# Design review: a minibinder against a Clostridiales Smr domain

The target is an Smr domain-containing protein from a Clostridiales bacterium.

Target sequence: MRVVNIKKDNPNADYALFLIDEEIRYSKATGNRVILIIHGYGSHGQGGVIKNEVKKYLTKLKKANVIEDYVFGENWGNLNPTKNLIESIDPETILSQNLSQINSGVSVILI

Starting binder sequence: MDEVERRFYEILQEVREPPSEVPEGDLSAFISRYKALRAELDAARAAGDRERMREVLEELEEAKADYLEAVERSRRERSQ

A model of the two together, with the target as the first chain:
Amino acid sequence: MRVVNIKKDNPNADYALFLIDEEIRYSKATGNRVILIIHGYGSHGQGGVIKNEVKKYLTKLKKANVIEDYVFGENWGNLNPTKNLIESIDPETILSQNLSQINSGVSVILI
Amino acid sequence: MDEVERRFYEILQEVREPPSEVPEGDLSAFISRYKALRAELDAARAAGDRERMREVLEELEEAKADYLEAVERSRRERSQ
């Protein structure tokens, strides 16, 4: 599992999407199947705009077959079959503090 | 993974680890340069031109050094 914290240098949406693109490129080149995106959530500022743009972008990437699937952190529950698949592919996700409970400030990419 | 490709990614991560106060304009300029050099690297790789790939990486190393120097200069000015 690789972790991309897009909040840490106060990005705009274009920069956030660029960071996601570079991480996908690196993950494909290194055989990494799971990316954890830390984008934040929207009740208190720029995190809301970035969160919405990231979520829209992940939907687009799946439709374009750039990624296999994704799970928004608010949907990271035991009844989600994509979560169960991701955990079987990369068990490090089970130990992640960012995924220890439902967290709308993160999203997970399956490559 | 190709050594040049790995170094491109590493440089991006190293630029993202500067002190908490980074001038927005300097980071934006670096990212624009990175995107342009990424396109040149992709073209050189597709052509099998390893010499050009190394030249592109050297340009990115220079851009990183220029960026980090600008960040350090800005920090010194604020400390005075």
């Amino acid at each position: 599992m690789r972790v991309v914290n897009i909040k840490k240098d106060n990005p705009n949406a274009d920069y956030a999407l660029f960071l996601i693109d570079e991480e996908i490129r690196y993950s494909k080149a290194t055989g990494n199947r799971v990316i954890l995106i830390i984008h934040g959530y929207g009740s208190h500022g720029q995190g809301g705009v970035i969160k919405n743009e990231v979520k829209k972008y992940l939907t687009k990437l799946k439709k374009a077959n750039v990624i296999e699937d994704y799970v928004f952190g608010e949907n990271w529950g035991n009844l989600n079959p994509t979560k169960n698949l991701i955990e079987s592919i990369d068990p490090e996700t089970i130990l992640s503090q960012n995924l220890s409970q439902i967290n709308s400030g993160v999203s997970v990419i399956l490559i | 993974m190709d050594e040049v490709e790995r170094r491109f990614y590493e440089i991006l991560q190293e630029v993202r680890e500067p002190p908490s106060e980074v001038p927005e304009g300097d980071l934006s300029a670096f990212i624009s340069r990175y995107k342009a050099l990424r396109a040149e690297l992709d073209a050189a790789r597709a052509a099998g031109d390893r010499e050009r790939m190394r030249e592109v990486l050297e340009e990115l190393e220079e851009a990183k050094a220029d960026y980090l120097e600008a960040v350090e200069r800005s920090r010194r000015e604020r400390s005075q």

Nothing here is measured in a lab: every structure, and every call on a substitution's effect, is a computed prediction.

## Helix 1 and the start of helix 2

The first design makes p.Leu12Glu and p.Arg16Asn in the binder's helix 1, and is predicted to perform far worse than the start, which remains the working design. Originally, Leu12 rests against target Phe18 and Glu22, while Arg16 pairs with target Asp9, lies against Leu19 and hydrogen-bonds to Tyr15 and the Asn5 backbone. The variant cannot be placed reliably. Glutamate at position 12 plausibly trades hydrophobic packing for repulsion from target Glu22.

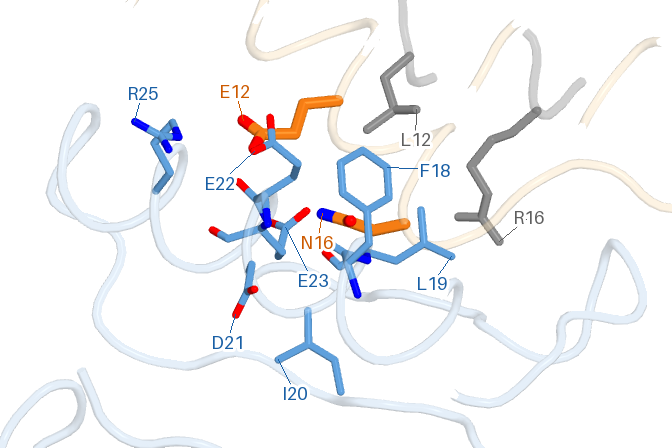
Substitutions p.Arg16Asn and p.Leu12Glu are laid onto the earlier pose, with old side chains gray, new ones orange and target residues, including Phe18, Leu19 and Glu22, blue. Each close-up shows one of several predicted models, with close polar atoms joined by dashes; a bond that most other predictions lack is treated as absent in the text.

Compared with the working design, p.Glu5Val, p.Tyr9Arg and p.Leu12Ala together are modelled as far worse. Binder Glu5 only grazes target Arg25, but Tyr9 lies against target Arg2, Glu23 and Tyr26, hydrogen-bonding to Arg2 and Glu23. No dependable pose emerges. Arginine may be repelled by target Arg2, and alanine probably leaves target Phe18 poorly covered.

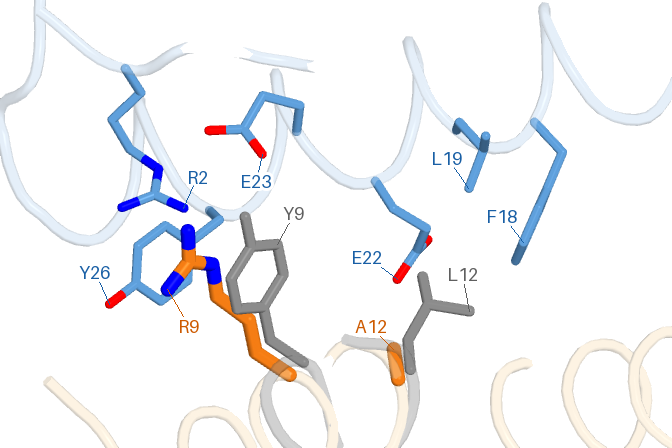
Substitutions p.Tyr9Arg and p.Leu12Ala are laid onto the earlier pose beside target Arg2, Phe18, Glu22, Glu23 and Tyr26.

The p.Tyr9Phe and p.Leu27Phe variant brings a gain in predicted affinity and becomes the working design. Binder Phe9 gives up the hydroxyl's hydrogen bonds, keeps the ring's packing and also meets target Glu22. In helix 2, Leu27 only brushes target Asp9, whereas Phe27 settles against target Tyr15. Added nonpolar contact may explain the gain, though neither substitution is tested alone.

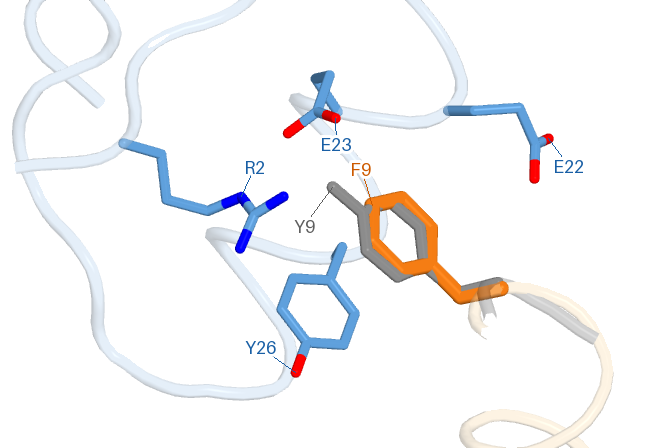
Substitution p.Tyr9Phe is shown with target Arg2, Glu22, Glu23 and Tyr26.

If p.Met1Asp, p.Glu17Gln and p.Phe27Trp are made, predicted binding is far poorer. The binder's N-terminal Met1 covers target Tyr26, Ala29 and Thr30, while the short, charged aspartate scarcely reaches Thr30, a plausible cost. Position 17 moves its faint contact from target Lys8 to Asp9, and Trp27 still meets target Tyr15. Elsewhere, binder Arg6 gains contact with target Tyr26, and binder Arg16 loses its hydrogen bond to target Tyr15.

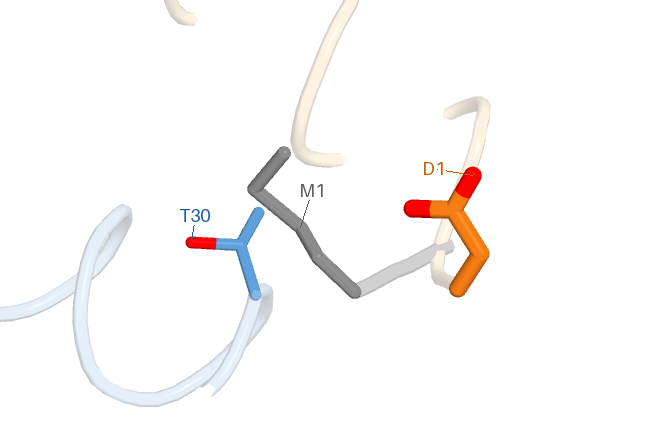
Substitution p.Met1Asp is shown near target Thr30, with the old binder laid onto the new pose.

## The face shared by helices 1 and 2

The p.Arg16Gly and p.Tyr34Ala variant is predicted to perform about on par with the working design, and is not carried forward. Glycine gives up the Arg16 network and only skims target Tyr15. Binder Tyr34 contacts target Phe18 and hydrogen-bonds to Glu22, while alanine keeps only Phe18. The pose shifts, so that binder Arg38 gains target Phe18, binder Ile31 loses it and binder Met1 leaves target Thr30. This rearrangement may compensate, but the contacts do not fully explain the tolerance.

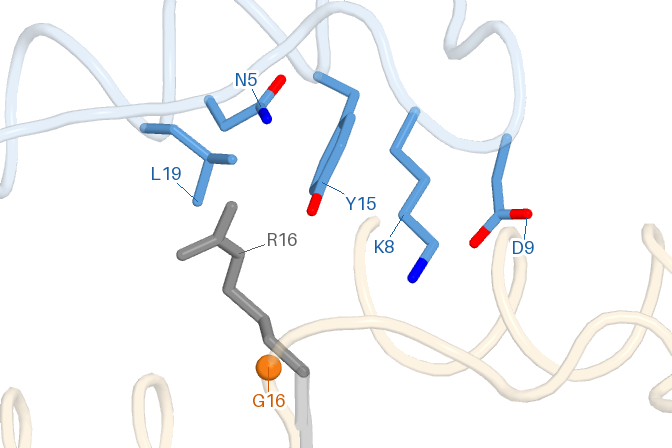
Substitution p.Arg16Gly is shown with target Asn5, Lys8, Asp9, Tyr15 and Leu19.

Set against the working design, p.Glu5Gly, p.Arg38Lys and p.Asp42Glu are computed to be far worse. Beforehand, binder Arg38 forms a salt bridge with target Glu22 and lies along target Arg25, which pairs with binder Asp42. The variant has no trustworthy pose. Positions 38 and 42 keep their charges, so side-chain geometry may matter, although glycine at the peripheral position 5 could also loosen helix 1.

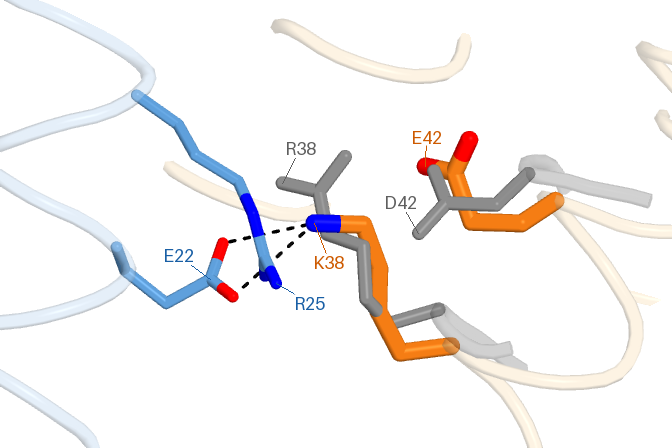
Substitutions p.Arg38Lys and p.Asp42Glu are shown with target Glu22 and Arg25.

The p.Met1Tyr and p.Leu12Tyr variant shows a large loss of predicted affinity. Its placement is too uncertain to assign contacts. Tyrosine may be too bulky for the space that binder Leu12 fills against target Phe18 and Glu22, or may fit less well than flexible Met1 beside target Tyr26.

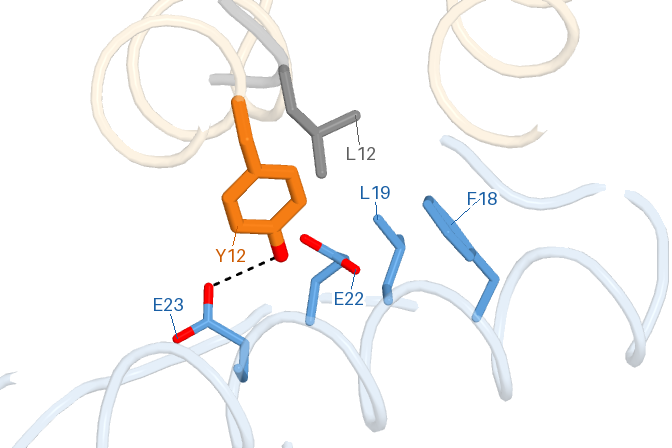
Substitution p.Leu12Tyr is shown with target Phe18, Leu19, Glu22 and Glu23.

With p.Tyr34His and p.Lys35Ser, binding is expected to be much poorer. Both original helix 2 residues lean on target Phe18, and the variant finds no convincing pose. Since alanine at position 34 is tolerated alongside Gly16, suspicion falls on losing the long Lys35 side chain, or on histidine in particular.

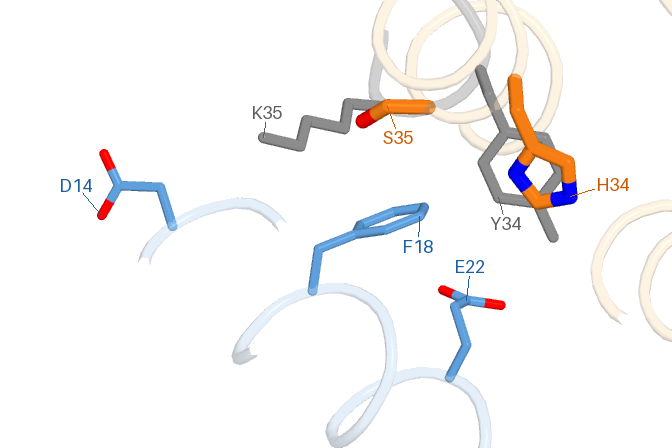
Substitutions p.Tyr34His and p.Lys35Ser are shown with target Asp14, Phe18 and Glu22.

Combining p.Phe27Leu, p.Ile31Val and p.Arg45Lys gives a gain in predicted affinity, and all three enter the working design. The restored Leu27 holds the contact with target Tyr15, so an aromatic ring seems unnecessary there. Val31, like isoleucine, meets target Tyr15 and Phe18, and position 45 has no lasting contact before or after. Binder Leu12 now also reaches target Leu19, suggesting that smaller side chains let the helices seat more closely.

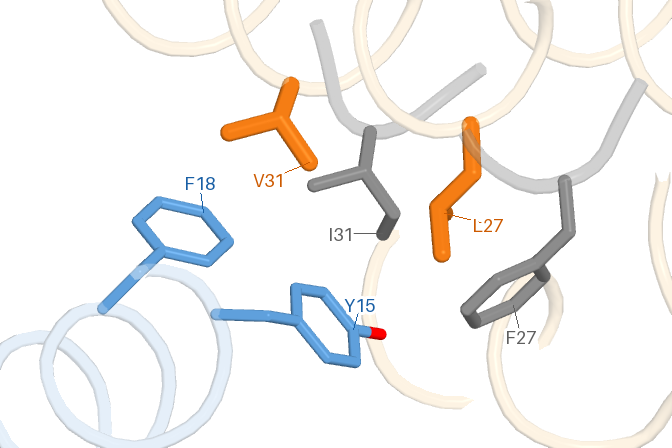
Substitutions p.Ile31Val and p.Phe27Leu are shown with target Tyr15 and Phe18.

## Around the salt bridges

Against the target, the p.Arg16Lys, p.Lys35Glu and p.Asp42Pro variant is predicted to perform far worse than the working design. The original residues engage target Asp9, Phe18 and Arg25 respectively, and their replacements cannot be located with confidence. Proline cannot form the salt bridge to target Arg25 and probably distorts helix 2, while glutamate may suit the Phe18 ring less well than lysine.

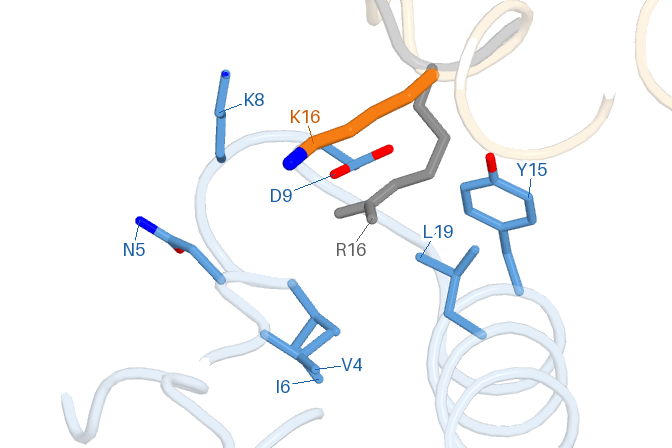
Substitution p.Arg16Lys is laid onto the earlier pose near target Asn5, Asp9, Tyr15 and Leu19.

Relative to the working design, p.Arg16Glu, p.Glu17Phe, p.Arg38Trp and p.Asp42Arg are modelled as far worse. No reliable complex results. Binder Glu17 hardly contacts the target, but the other original residues form salt bridges. In the old pose, Glu16 would face target Asp9 and Arg42 would face target Arg25, presumably turning attraction into repulsion, while Trp38 offers target Glu22 no countercharge.

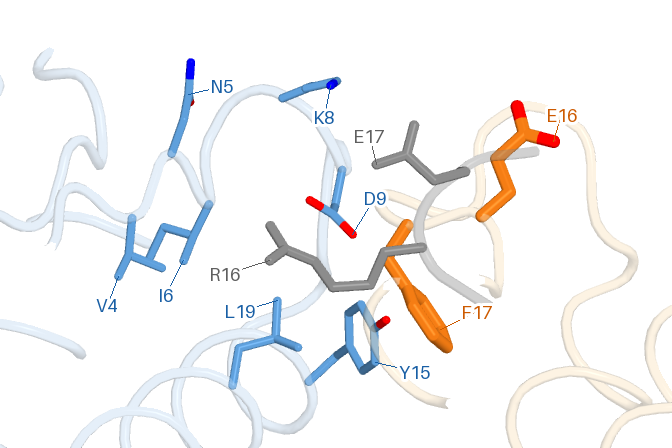
Substitutions p.Arg16Glu and p.Glu17Phe are laid onto the earlier pose near target Asn5, Lys8, Asp9 and Tyr15.

The design with p.Phe9Met, p.Glu17Trp, p.Arg38Phe and p.Asp42Asn shows a steep loss of predicted affinity. Its pose is unresolved. Possible causes include removing the flat Phe9 ring from beside target Tyr26, and neutralizing the binder's partners for target Glu22 and Arg25.

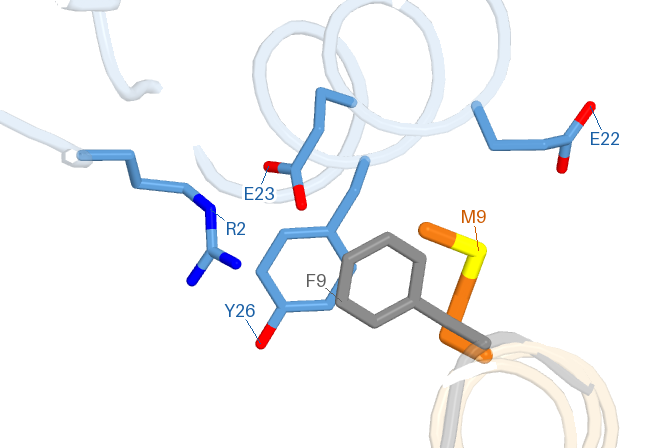
Substitution p.Phe9Met is laid onto the earlier pose with target Arg2, Glu22, Glu23 and Tyr26.

## The loop after helix 1 and the periphery

If p.Pro18Phe, p.Pro19Ala, p.Ala39Gly and p.Glu59Arg are made, predicted binding is far better, and this becomes the working design. None of the old residues holds a steady target contact. Of the new ones, only Ala19 in the loop does, nestling against target Asp9 and Tyr15, while binder Arg16 adds packing against that aspartate. Removing the prolines may let the loop approach the target, but no single substitution can take the credit.

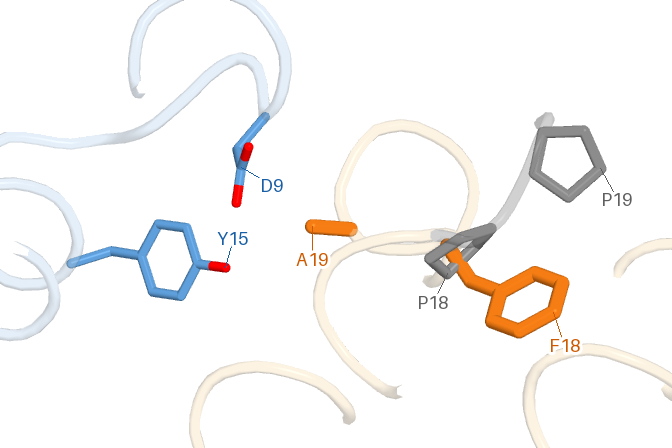
Substitutions p.Pro19Ala and p.Pro18Phe are shown with target Asp9 and Tyr15, with the old binder laid onto the new pose.

The p.Gln13His, p.Ala19Val and p.Arg38Tyr variant is expected to perform far worse than the working design. Position 13 stays marginal, Val19 adds contact with target Pro11, and binder Ser20 meets target Asp9. However, binder Arg16 loses its packing and salt bridge with Asp9, and Tyr38 still lies along target Arg25 but cannot form the salt bridge to Glu22. The lost charge pairing may outweigh the extra packing.

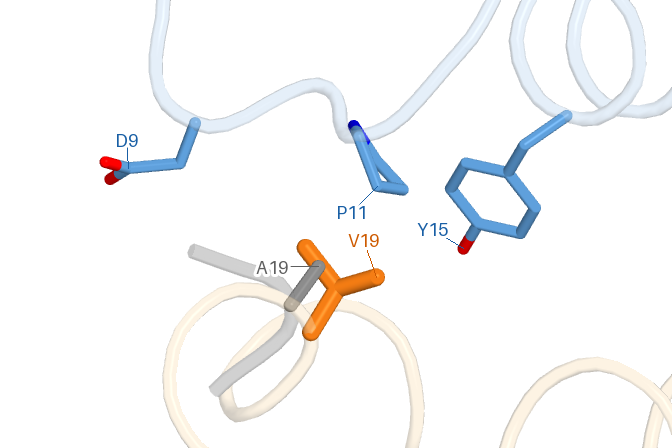
Substitution p.Ala19Val is shown with target Asp9, Pro11 and Tyr15.

Compared with the working design, p.Phe9Trp, p.Gln13Leu, p.Ser20Asp and p.Arg38Pro are computed to be far worse. The variant has no credible placement. Proline removes the partner of target Glu22 and likely disrupts helix 2. Tryptophan may crowd the site by target Arg2, Glu23 and Tyr26. Binder Gln13 and Ser20 make only glancing contacts, though Asp20 could repel target Asp9.

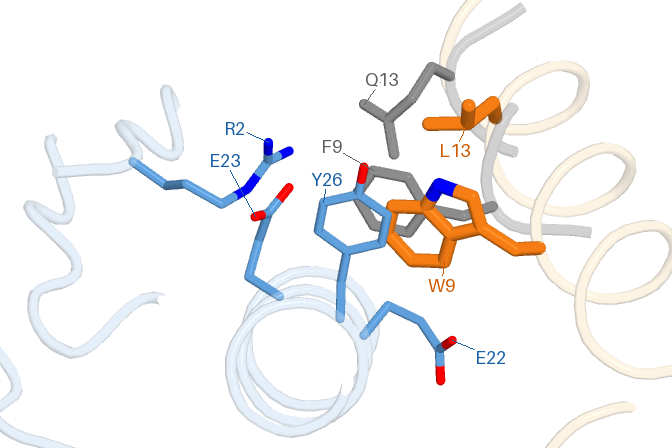
Substitutions p.Phe9Trp and p.Gln13Leu are shown with target Arg2, Glu22, Glu23 and Tyr26.

Combining p.Glu17Gln, p.Ala29Glu, p.Arg59Glu and p.Glu69Arg gives a large loss of predicted affinity. These positions, spread over all three helices, make no persistent target contact before or after, so the contacts do not explain the result.

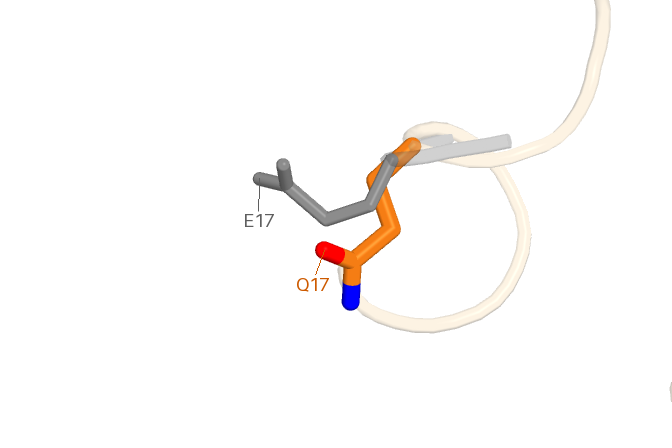
Substitution p.Glu17Gln is shown with no target residue close enough to draw.

## The whole interface

The best design carries p.Tyr9Phe, p.Pro18Phe, p.Pro19Ala, p.Ile31Val, p.Ala39Gly, p.Arg45Lys and p.Glu59Arg. It is predicted to bind far better than the start, with a confidently modelled interface.

Final binder sequence: MDEVERRFFEILQEVREFASEVPEGDLSAFVSRYKALRGELDAAKAAGDRERMREVLERLEEAKADYLEAVERSRRERSQ

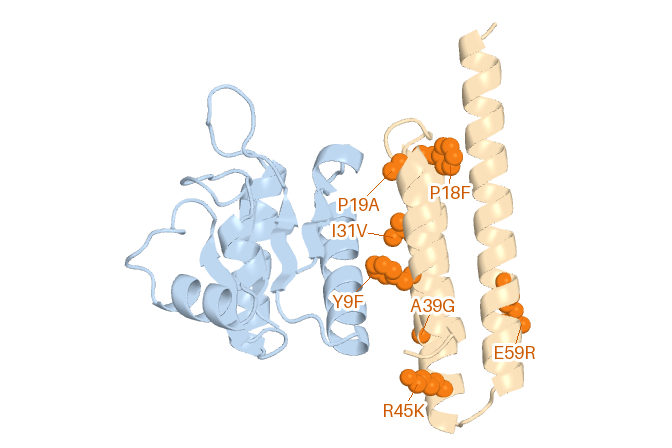
The whole final complex is shown with the target pale blue, the binder pale orange and the side chains that differ from the start as orange spheres.

The predictions favor modestly sized aliphatic side chains over target Tyr15, Phe18 and Leu19, supplied by binder Leu12, Leu27 and Val31, with Tyr34 and Lys35 packing alongside. Near target Tyr26, they favor a flexible hydrophobic residue at binder position 1 and phenylalanine at 9. Beside target Asp9, they favor Ala19 with no proline before it.

The favored charge pairs are binder Arg38 with target Glu22, binder Asp42 with target Arg25, and binder Arg16 with target Asp9. Arg16 and Tyr34 can nevertheless be trimmed together at little predicted cost, with a shift in pose.

The predictions argue against like charges facing each other, prolines within helix 2 and tryptophan at the interface. Every design replacing binder Met1, Leu12, Lys35, Arg38 or Asp42 fares far worse, as does every design replacing Glu17 despite its minimal contact. All of these substitutions come in groups, so each position's role remains an inference.